Engineer: What is the target, and what do we start from?

Analyst: The target is a putative enzyme related to lactoylglutathione lyase, from Streptomyces; the sequence may be just one domain of it. Every structure and every binding outcome we discuss is a computer prediction, not a laboratory measurement.

Target sequence: MGVGGGFPNYAIFYVFVQDVASTVERAQKLGAEVLMAPVSDSAGFTFARLKDTAGHHFGVFSVPAP

The binder is a nanobody, a single antibody domain with three variable loops, CDR1 to CDR3. Residues are numbered sequentially along each chain.

Starting binder sequence: QVQLQESGGGLVQAGGSLRLSCAASGNISSNPPMGWYRQAPGKEREFVAGIYGGVTRYADSVKGRFTISRDNAKNTVYLQMNSLKPEDTAVYYCAALTFGRLRSYWGQGTQVTVSS

A model of the two together, with the target as the first chain:
Amino acid sequence: MGVGGGFPNYAIFYVFVQDVASTVERAQKLGAEVLMAPVSDSAGFTFARLKDTAGHHFGVFSVPAP
Amino acid sequence: QVQLQESGGGLVQAGGSLRLSCAASGNISSNPPMGWYRQAPGKEREFVAGIYGGVTRYADSVKGRFTISRDNAKNTVYLQMNSLKPEDTAVYYCAALTFGRLRSYWGQGTQVTVSS
């Protein structure tokens, strides 16, 4: 509840992963909350945002696959 | 405002080499994810090469012939194109991802023409 208010959102860290969709699926099975579902931009970069069980916001992204 | 400036395109004979540059400027983080793309006449734009944090990726059609690299101090990426083939003829575009807006910015493109 109030814990989220004390956790700053501006320092979101993005972790490079090979496959965003599969990473999000695994994270959910481990208890993470999906804050932004996987999306890709016009250049083919794919990203998602997650919240771990301790309440930390972080992102994952991938570069386009060959 | 983010600006990407490609340079280094031109006309080259098959088997030759060219080096493209893409300088990123404006309100962009240092060393963003960046990539090279190309669009041949009548075809869709396709991924060529990408770079972030020392990790590189290449389309299968260019592996072993093209090399992407980065000068972190200049916020500039390069595409070294060796053993060029006529099928490499295209407009080459640079793109850079901004994490703050989670979207890519595109350059205007530079023409590469490979003649036999």

Engineer: How does that starting design sit on the target?

Analyst: The modelling can't say with confidence. It gives no reliable placement, so no contact can be assigned to any binder residue yet. This design is the first parent sequence, and a candidate replaces it only if its predicted binding is better.

Engineer: I'm planning to introduce two changes together: tyrosine in place of Arg57 in CDR2, and asparagine in place of Ser104 in CDR3. What happens to binding?

Analyst: Neither old residue has a dependable contact to lose. Predicted binding decreases, and the parent sequence stays. The candidate has no trustworthy placement either, so the contacts don't explain the drop, and the pair alone can't show which change is responsible.

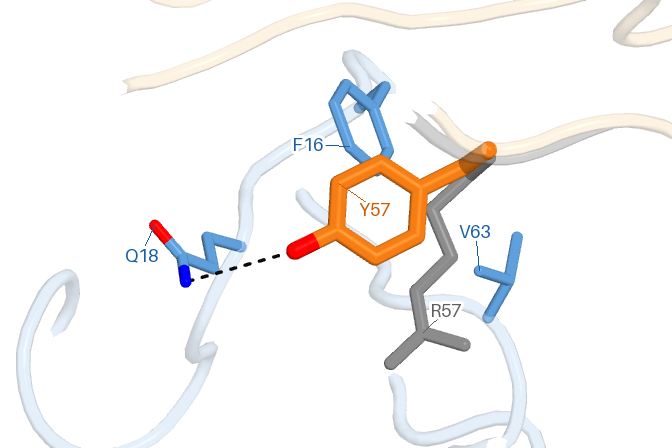
Tyrosine in place of the binder's Arg57, with the old side chain in gray, the new one in orange and the target's Phe16, Gln18 and Val63 in blue; the old binder is laid onto the new pose. Dashes in these pictures mark polar contacts in a single prediction; a bond that most other predictions lack is treated as absent in the text.

Engineer: If asparagine in place of Ser104 were adopted alone, would it be worth keeping for binding purposes?

Analyst: Ser104, in CDR3, still has no contact we can rely on in the parent sequence. No, binding is predicted to decline with it, so the serine stays. Asparagine gains no clear contact. It is polar like serine but larger, and that extra size may be the problem. This change is unfavorable by itself, which leaves the effect of tyrosine at 57 unknown.

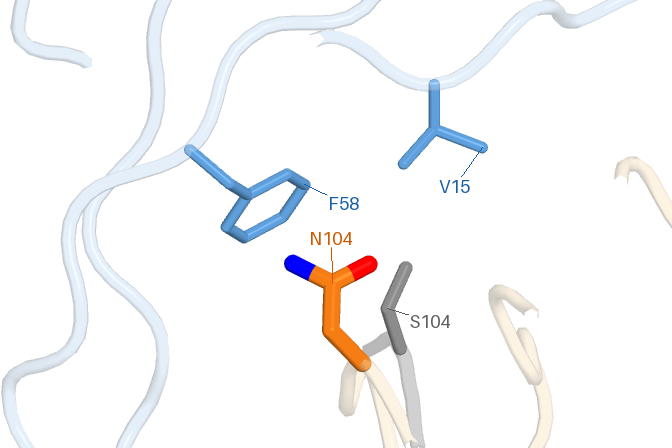
Asparagine in place of the binder's Ser104, shown with the target's Val15 and Phe58; the old binder is laid onto the new pose.

Engineer: Should I expect glycine in place of Pro33, in CDR1, to leave binding to the target intact, or change it?

Analyst: Pro33 has no assignable contact here. Leave it intact, by the prediction: the candidate ranks about level with the parent sequence, which is kept. Glycine shows no dependable contact either. It removes the side chain altogether, so perhaps this version of the binder gains little from the proline.

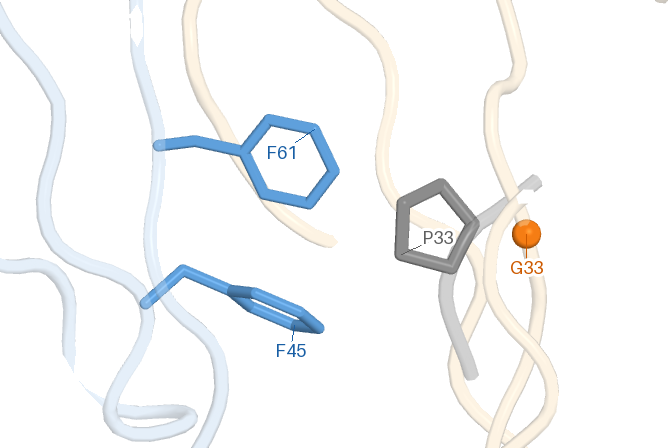
Glycine in place of the binder's Pro33, shown with the target's Phe45 and Phe61.

Engineer: Predict the consequence of isoleucine at that same position, in place of Pro33, for target engagement.

Analyst: The starting point is the same, with no reliable contact from the proline. Probably weaker engagement, according to the model, and the parent sequence stands. Isoleucine has no settled partner on the target. It is greasy like proline but bulkier, so a tight fit around position 33 is a possible reason.

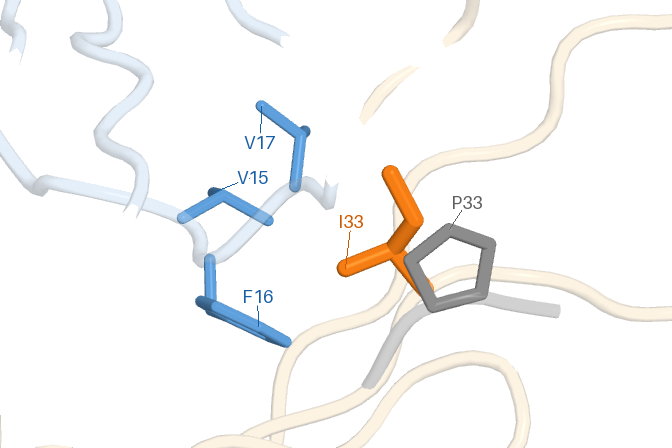
Isoleucine in place of the binder's Pro33, shown with the target's Val15, Phe16 and Val17; the old binder is laid onto the new pose.

Engineer: What do two CDR3 changes, tyrosine in place of Leu102 and glycine in place of Ser104, do to binding?

Analyst: Neither Leu102 nor Ser104 has a confident contact in the parent sequence. Together the changes are predicted to weaken binding, so neither is carried forward. No clear contacts appear for the new residues, and this candidate can't divide the blame between them.

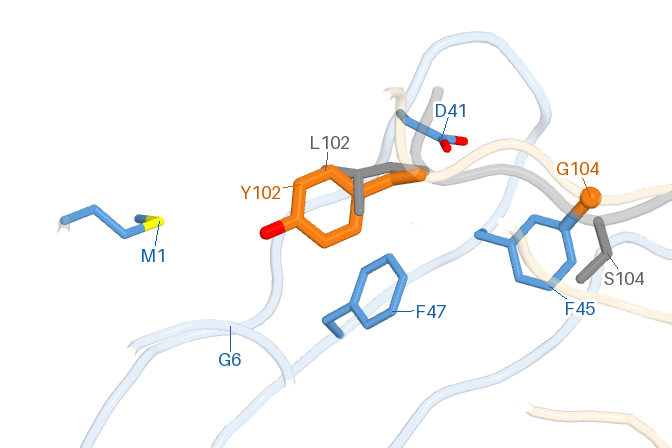
Tyrosine in place of the binder's Leu102 and glycine in place of Ser104, shown with the target's Met1, Gly6, Asp41, Phe45 and Phe47; the old binder is laid onto the new pose.

Engineer: Then I'm planning to introduce tyrosine in place of Leu102 without the glycine. What happens to binding?

Analyst: The leucine's surroundings remain unresolved. Predicted binding decreases here too, and Leu102 is retained. Tyrosine finds no reliable contact. It is larger than leucine and carries a polar hydroxyl, either of which may suit this spot less well. The change is unfavorable without help from glycine at 104, whose own effect stays open.

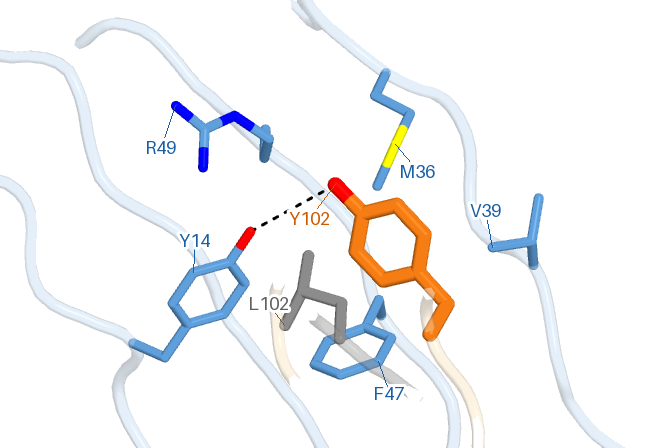
Tyrosine in place of the binder's Leu102, shown with the target's Tyr14, Met36, Val39, Phe47 and Arg49.

Engineer: Back to CDR2. If histidine in place of Arg57 were adopted, would it be worth keeping for binding purposes?

Analyst: Arg57 has no dependable contact in the parent sequence. Not especially; predicted binding barely changes, and the arginine stays. The model does now place the histidine against the target's Val63. That one contact brings no visible benefit, perhaps because histidine gives up arginine's longer, more strongly charged side chain in exchange.

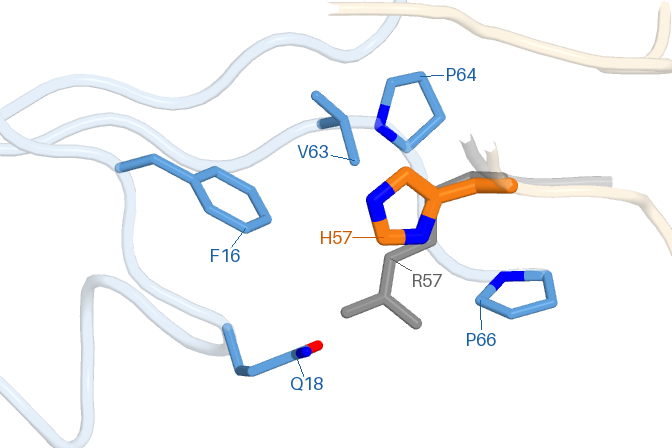
Histidine in place of the binder's Arg57, shown with the target's Phe16, Gln18, Val63, Pro64 and Pro66.

Engineer: Should I expect lysine in place of Arg57, combined with glycine in place of Ser104, to leave binding to the target intact, or change it?

Analyst: Both old residues still lack a contact we can trust. Change it, for the worse, in the prediction, so the parent sequence is unchanged. Neither new residue has a confident contact. Lysine keeps the positive charge, but glycine at 104 comes with it, so the decline can't be pinned on either one.

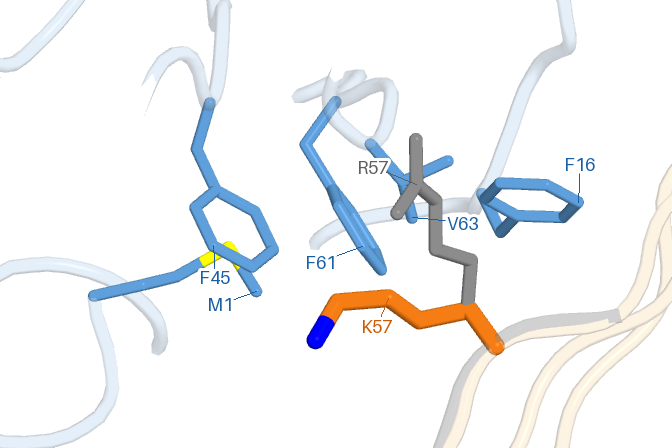
Lysine in place of the binder's Arg57, shown with the target's Met1, Phe16, Phe45, Phe61 and Val63; the old binder is laid onto the new pose.

Engineer: Predict the consequence of serine in place of Tyr58, at the end of CDR2, for target engagement.

Analyst: Tyr58 has no clear contact in the parent sequence. Probably no change in engagement, so the tyrosine stays. The serine only grazes the target's Pro66. A large aromatic ring gives way to a small polar side chain at no predicted cost, which suggests that the ring contributes little here.

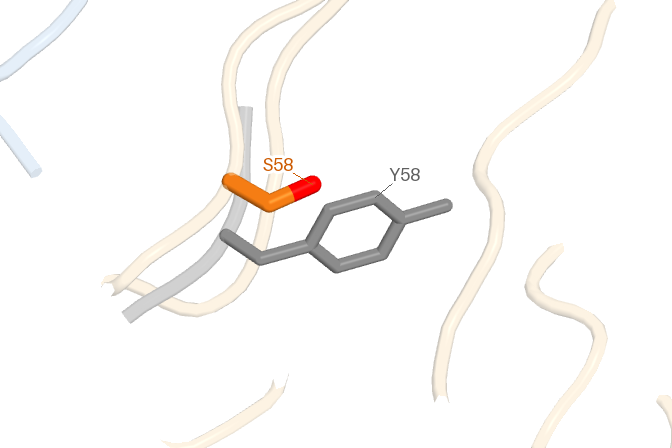
Serine in place of the binder's Tyr58; no target residue is close enough to be drawn.

Engineer: What do phenylalanine in place of Leu97 and glutamate in place of Phe99, both in CDR3, do to binding?

Analyst: The parent sequence gives no reliable contact for either old residue. As a pair, they are predicted to weaken binding, and neither is kept. No confident contact forms at 97 or 99. One change swaps one greasy side chain for another, while the other introduces a negative charge, but the pair doesn't separate their effects.

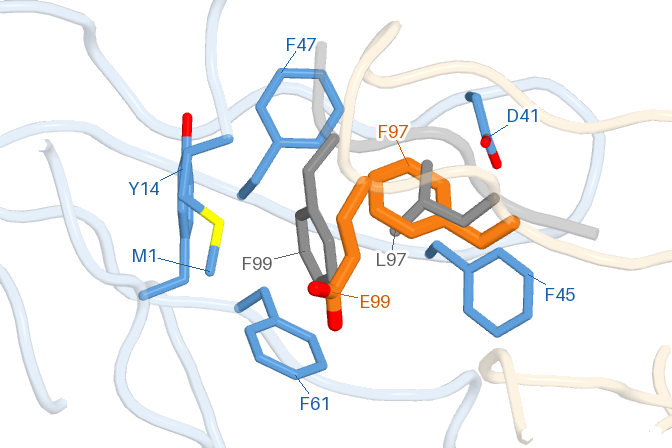
Phenylalanine in place of the binder's Leu97 and glutamate in place of Phe99, shown with the target's Met1, Tyr14, Asp41, Phe45, Phe47 and Phe61.

Engineer: I'm planning to introduce leucine in place of Pro33 in CDR1. What happens to binding?

Analyst: As before, the proline has no contact we can assign. Predicted binding decreases, and Pro33 remains. Leucine gains no dependable contact. Like isoleucine, it is bulkier than proline, so extra size is again a plausible reason; greasiness alone is evidently not enough.

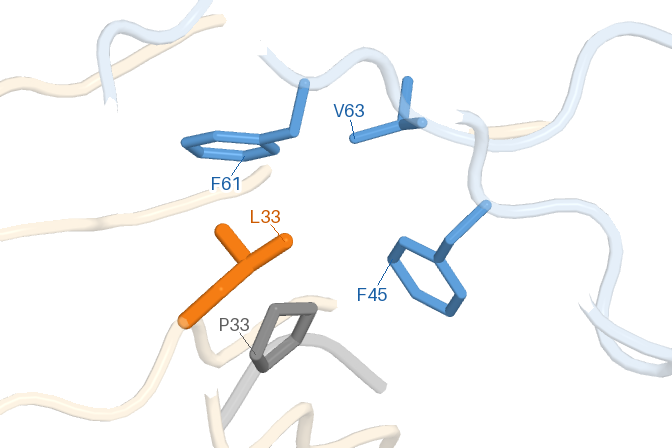
Leucine in place of the binder's Pro33, shown with the target's Phe45, Phe61 and Val63.

Engineer: If phenylalanine in place of Leu97 were adopted by itself, with Phe99 left alone, would it be worth keeping for binding purposes?

Analyst: Leu97 has no confident contact beforehand. Yes, predicted binding improves with it, and this candidate becomes the new parent sequence. Phe97 is now placed against the target's Asp41, Phe45, Phe47 and Phe61. A likely reason is that its aromatic ring suits a site lined with other aromatic rings. It also clarifies the earlier pair: with Phe97 favorable alone, the glutamate at 99 accounts for that decline.

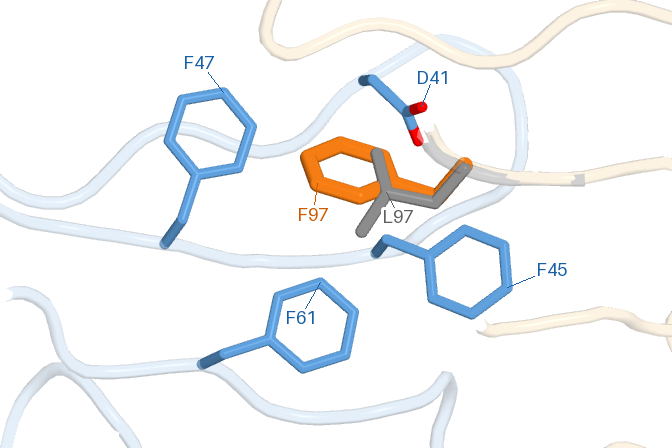
Phenylalanine in place of the binder's Leu97, shown with the target's Asp41, Phe45, Phe47 and Phe61.

Engineer: Starting from the Phe97 parent, should I expect glutamate in place of Pro33 to leave binding to the target intact, or change it?

Analyst: In this parent sequence, Pro33 can be seen resting against the target's Phe45 and Phe61. Change it, much for the worse, the model says, and Pro33 stays. The glutamate has no reliable contact. Putting a negative charge where proline meets two greasy rings probably costs a good deal.

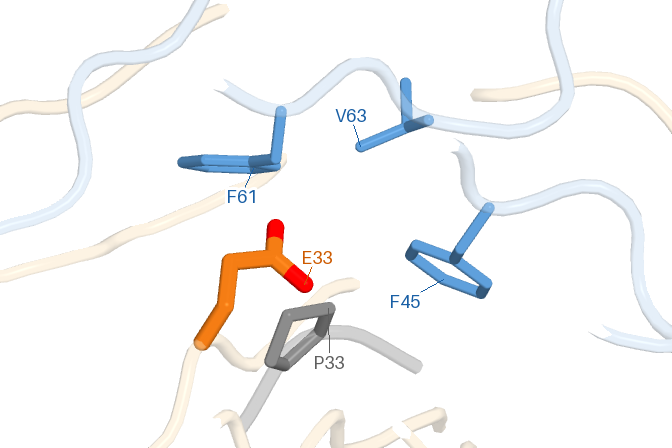
Glutamate in place of the binder's Pro33, shown with the target's Phe45, Phe61 and Val63.

Engineer: Predict the consequence of alanine in place of Ser104 for target engagement.

Analyst: Ser104 now has a visible role: both its backbone and its side chain hydrogen-bond to the target's Asp41. Probably much weaker engagement, so the serine is kept. Alanine shows no dependable contact. It has no hydroxyl, so it can't replace the side chain's hydrogen bond, which likely matters here.

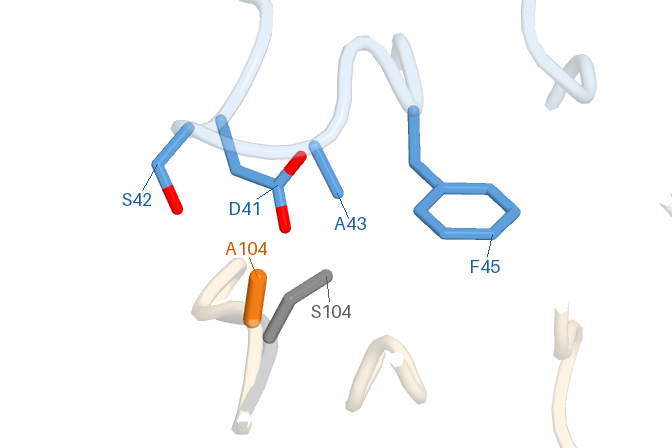
Alanine in place of the binder's Ser104, shown with the target's Asp41, Ser42, Ala43 and Phe45; the variant is laid onto the earlier design's pose.

Engineer: What do aspartate in place of Tyr52, in CDR2, and serine in place of Leu102, in CDR3, do to binding?

Analyst: Tyr52 lies against the target's Phe16 and Phe61, and Leu102 against its Tyr14 and Phe47. Together the changes are predicted to weaken binding greatly, and both are dropped. Neither new residue has a confident contact. Each puts a polar or charged group in place of a side chain that touches aromatic residues, a probable reason, though the shares can't be separated.

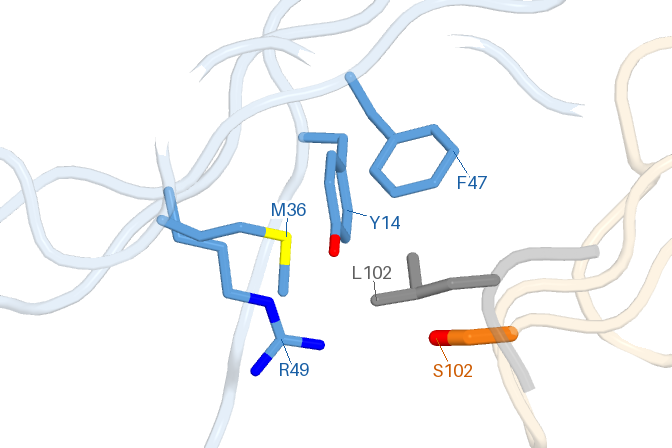
Serine in place of the binder's Leu102, shown with the target's Tyr14, Met36, Phe47 and Arg49; the variant is laid onto the earlier design's pose.

Engineer: I'm planning to introduce valine in place of Phe97. What happens to binding?

Analyst: Phe97 touches Asp41, Phe45, Phe47 and Phe61 on the target. Predicted binding decreases sharply, so the phenylalanine stays. Valine has no reliable contact. It is greasy but smaller and not aromatic, so it probably can't cover the same surface.

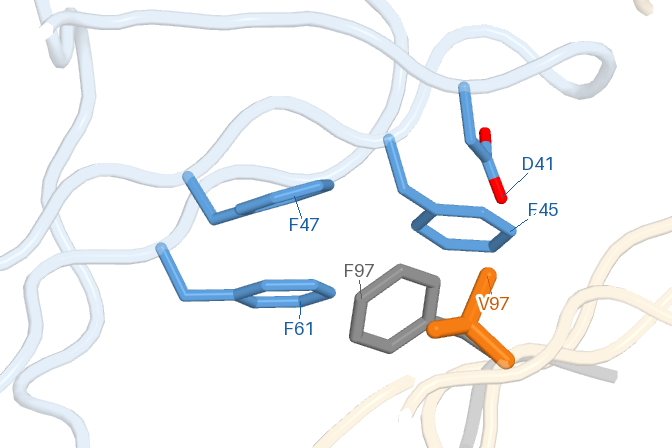
Valine in place of the binder's Phe97, shown with the target's Asp41, Phe45, Phe47 and Phe61; the variant is laid onto the earlier design's pose.

Engineer: If methionine in place of Tyr52 and serine in place of Thr98 were adopted together, would they be worth keeping for binding purposes?

Analyst: Tyr52 touches the target's Phe16 and Phe61, while Thr98, in CDR3, has no lasting contact. Yes, predicted binding improves with the pair, and both changes enter the new parent sequence. Met52 keeps both phenylalanines and adds Ser62 and Val63; Ser98 still touches nothing consistently. Elsewhere, the binder's Val55 loses its contact with Phe16. Methionine's long, greasy side chain may help, but the two changes are never tested apart.

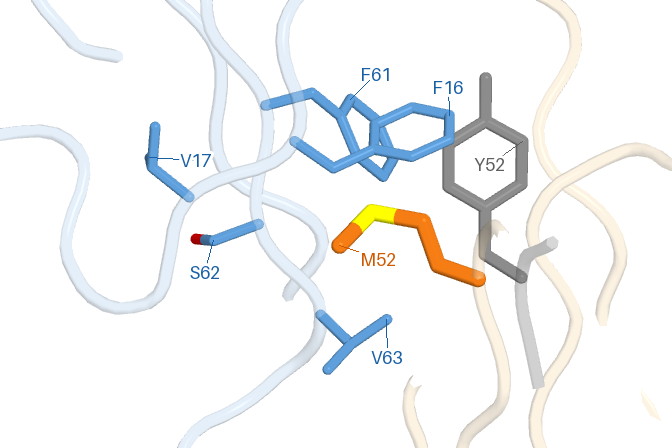
Methionine in place of the binder's Tyr52, shown with the target's Phe16, Val17, Phe61, Ser62 and Val63.

Engineer: With those two in place, should I expect methionine in place of Tyr58 to leave binding to the target intact, or change it?

Analyst: Tyr58 makes only glancing contact with the target's Pro66. Change it, for the better, in the prediction, and this candidate becomes the parent sequence. Met58 touches Pro66 just as lightly. Elsewhere, the binder's Asp60 gains a contact with Pro66 and its Pro33 loses one with Phe45. These small shifts don't clearly explain the gain.

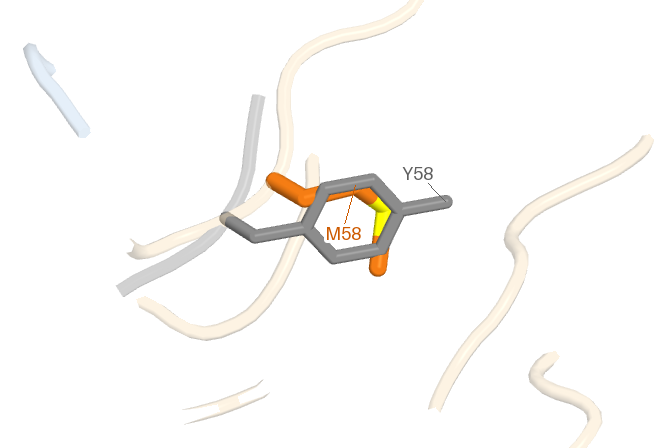
Methionine in place of the binder's Tyr58; no target residue is close enough to be drawn.

Engineer: Which design is the overall best?

Analyst: That last candidate, carrying Met52, Met58, Phe97 and Ser98. Its predicted binding is far better than the starting design's, and its modelled interface is moderately confident.

Final binder sequence: QVQLQESGGGLVQAGGSLRLSCAASGNISSNPPMGWYRQAPGKEREFVAGIMGGVTRMADSVKGRFTISRDNAKNTVYLQMNSLKPEDTAVYYCAAFSFGRLRSYWGQGTQVTVSS

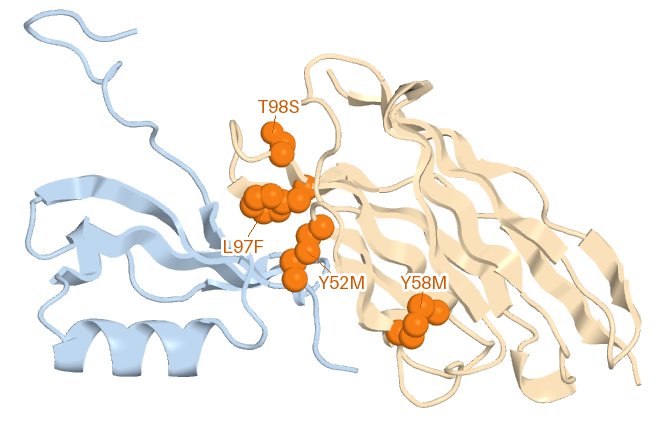
The whole final complex, with the target in pale blue, the binder in pale orange and the side chains that differ from the start as orange spheres.

Engineer: So what does this target want from a binder?

Analyst: The predictions favor a greasy, aromatic core with a few well-placed polar contacts around it. The target offers Tyr14, Phe16, Phe45, Phe47 and Phe61, bordered by Asp41, Ser42 and Ala43 on one side and by Val63 to Pro66 on another.

Position 97 is the clearest case. It wants phenylalanine; leucine and valine both rank lower. Phe99, which meets Tyr14 and Phe61 in the final model, should stay greasy, since glutamate there is unfavorable. Leu102, against Phe47, is best left alone: tyrosine is worse, and serine appears only in a poor pair.

Position 104 wants serine, which hydrogen-bonds to Asp41. Asparagine and alanine both lower predicted binding, while glycine is tested only alongside other changes.

Position 33 favors something compact and uncharged. Proline works, and glycine matches it in the starting design, but isoleucine and leucine are worse and glutamate is much worse. Position 52 seems to favor a large, greasy side chain that can reach Phe16 and Phe61, though both of its tests include a second change.

Arg57 reaches the backbone of Gln18, Val63 and Pro64 through side-chain hydrogen bonds in the final model. It is a sensible residue to keep, but not a proven need: histidine is neutral in the starting design, and tyrosine and lysine are never tested alone. Position 58 is tolerant, with methionine favored for reasons the contacts leave unclear.

Engineer: And what should I avoid?

Analyst: Above all, negative charge facing the aromatic patch, then extra bulk at 33 and the loss of the serine at 104. The framework also contributes, with Tyr37 and Trp106 near Ser42 and Ala43, and Phe47 against Pro64 and Ala65. None of those three is varied here, so their importance is only an inference from the model.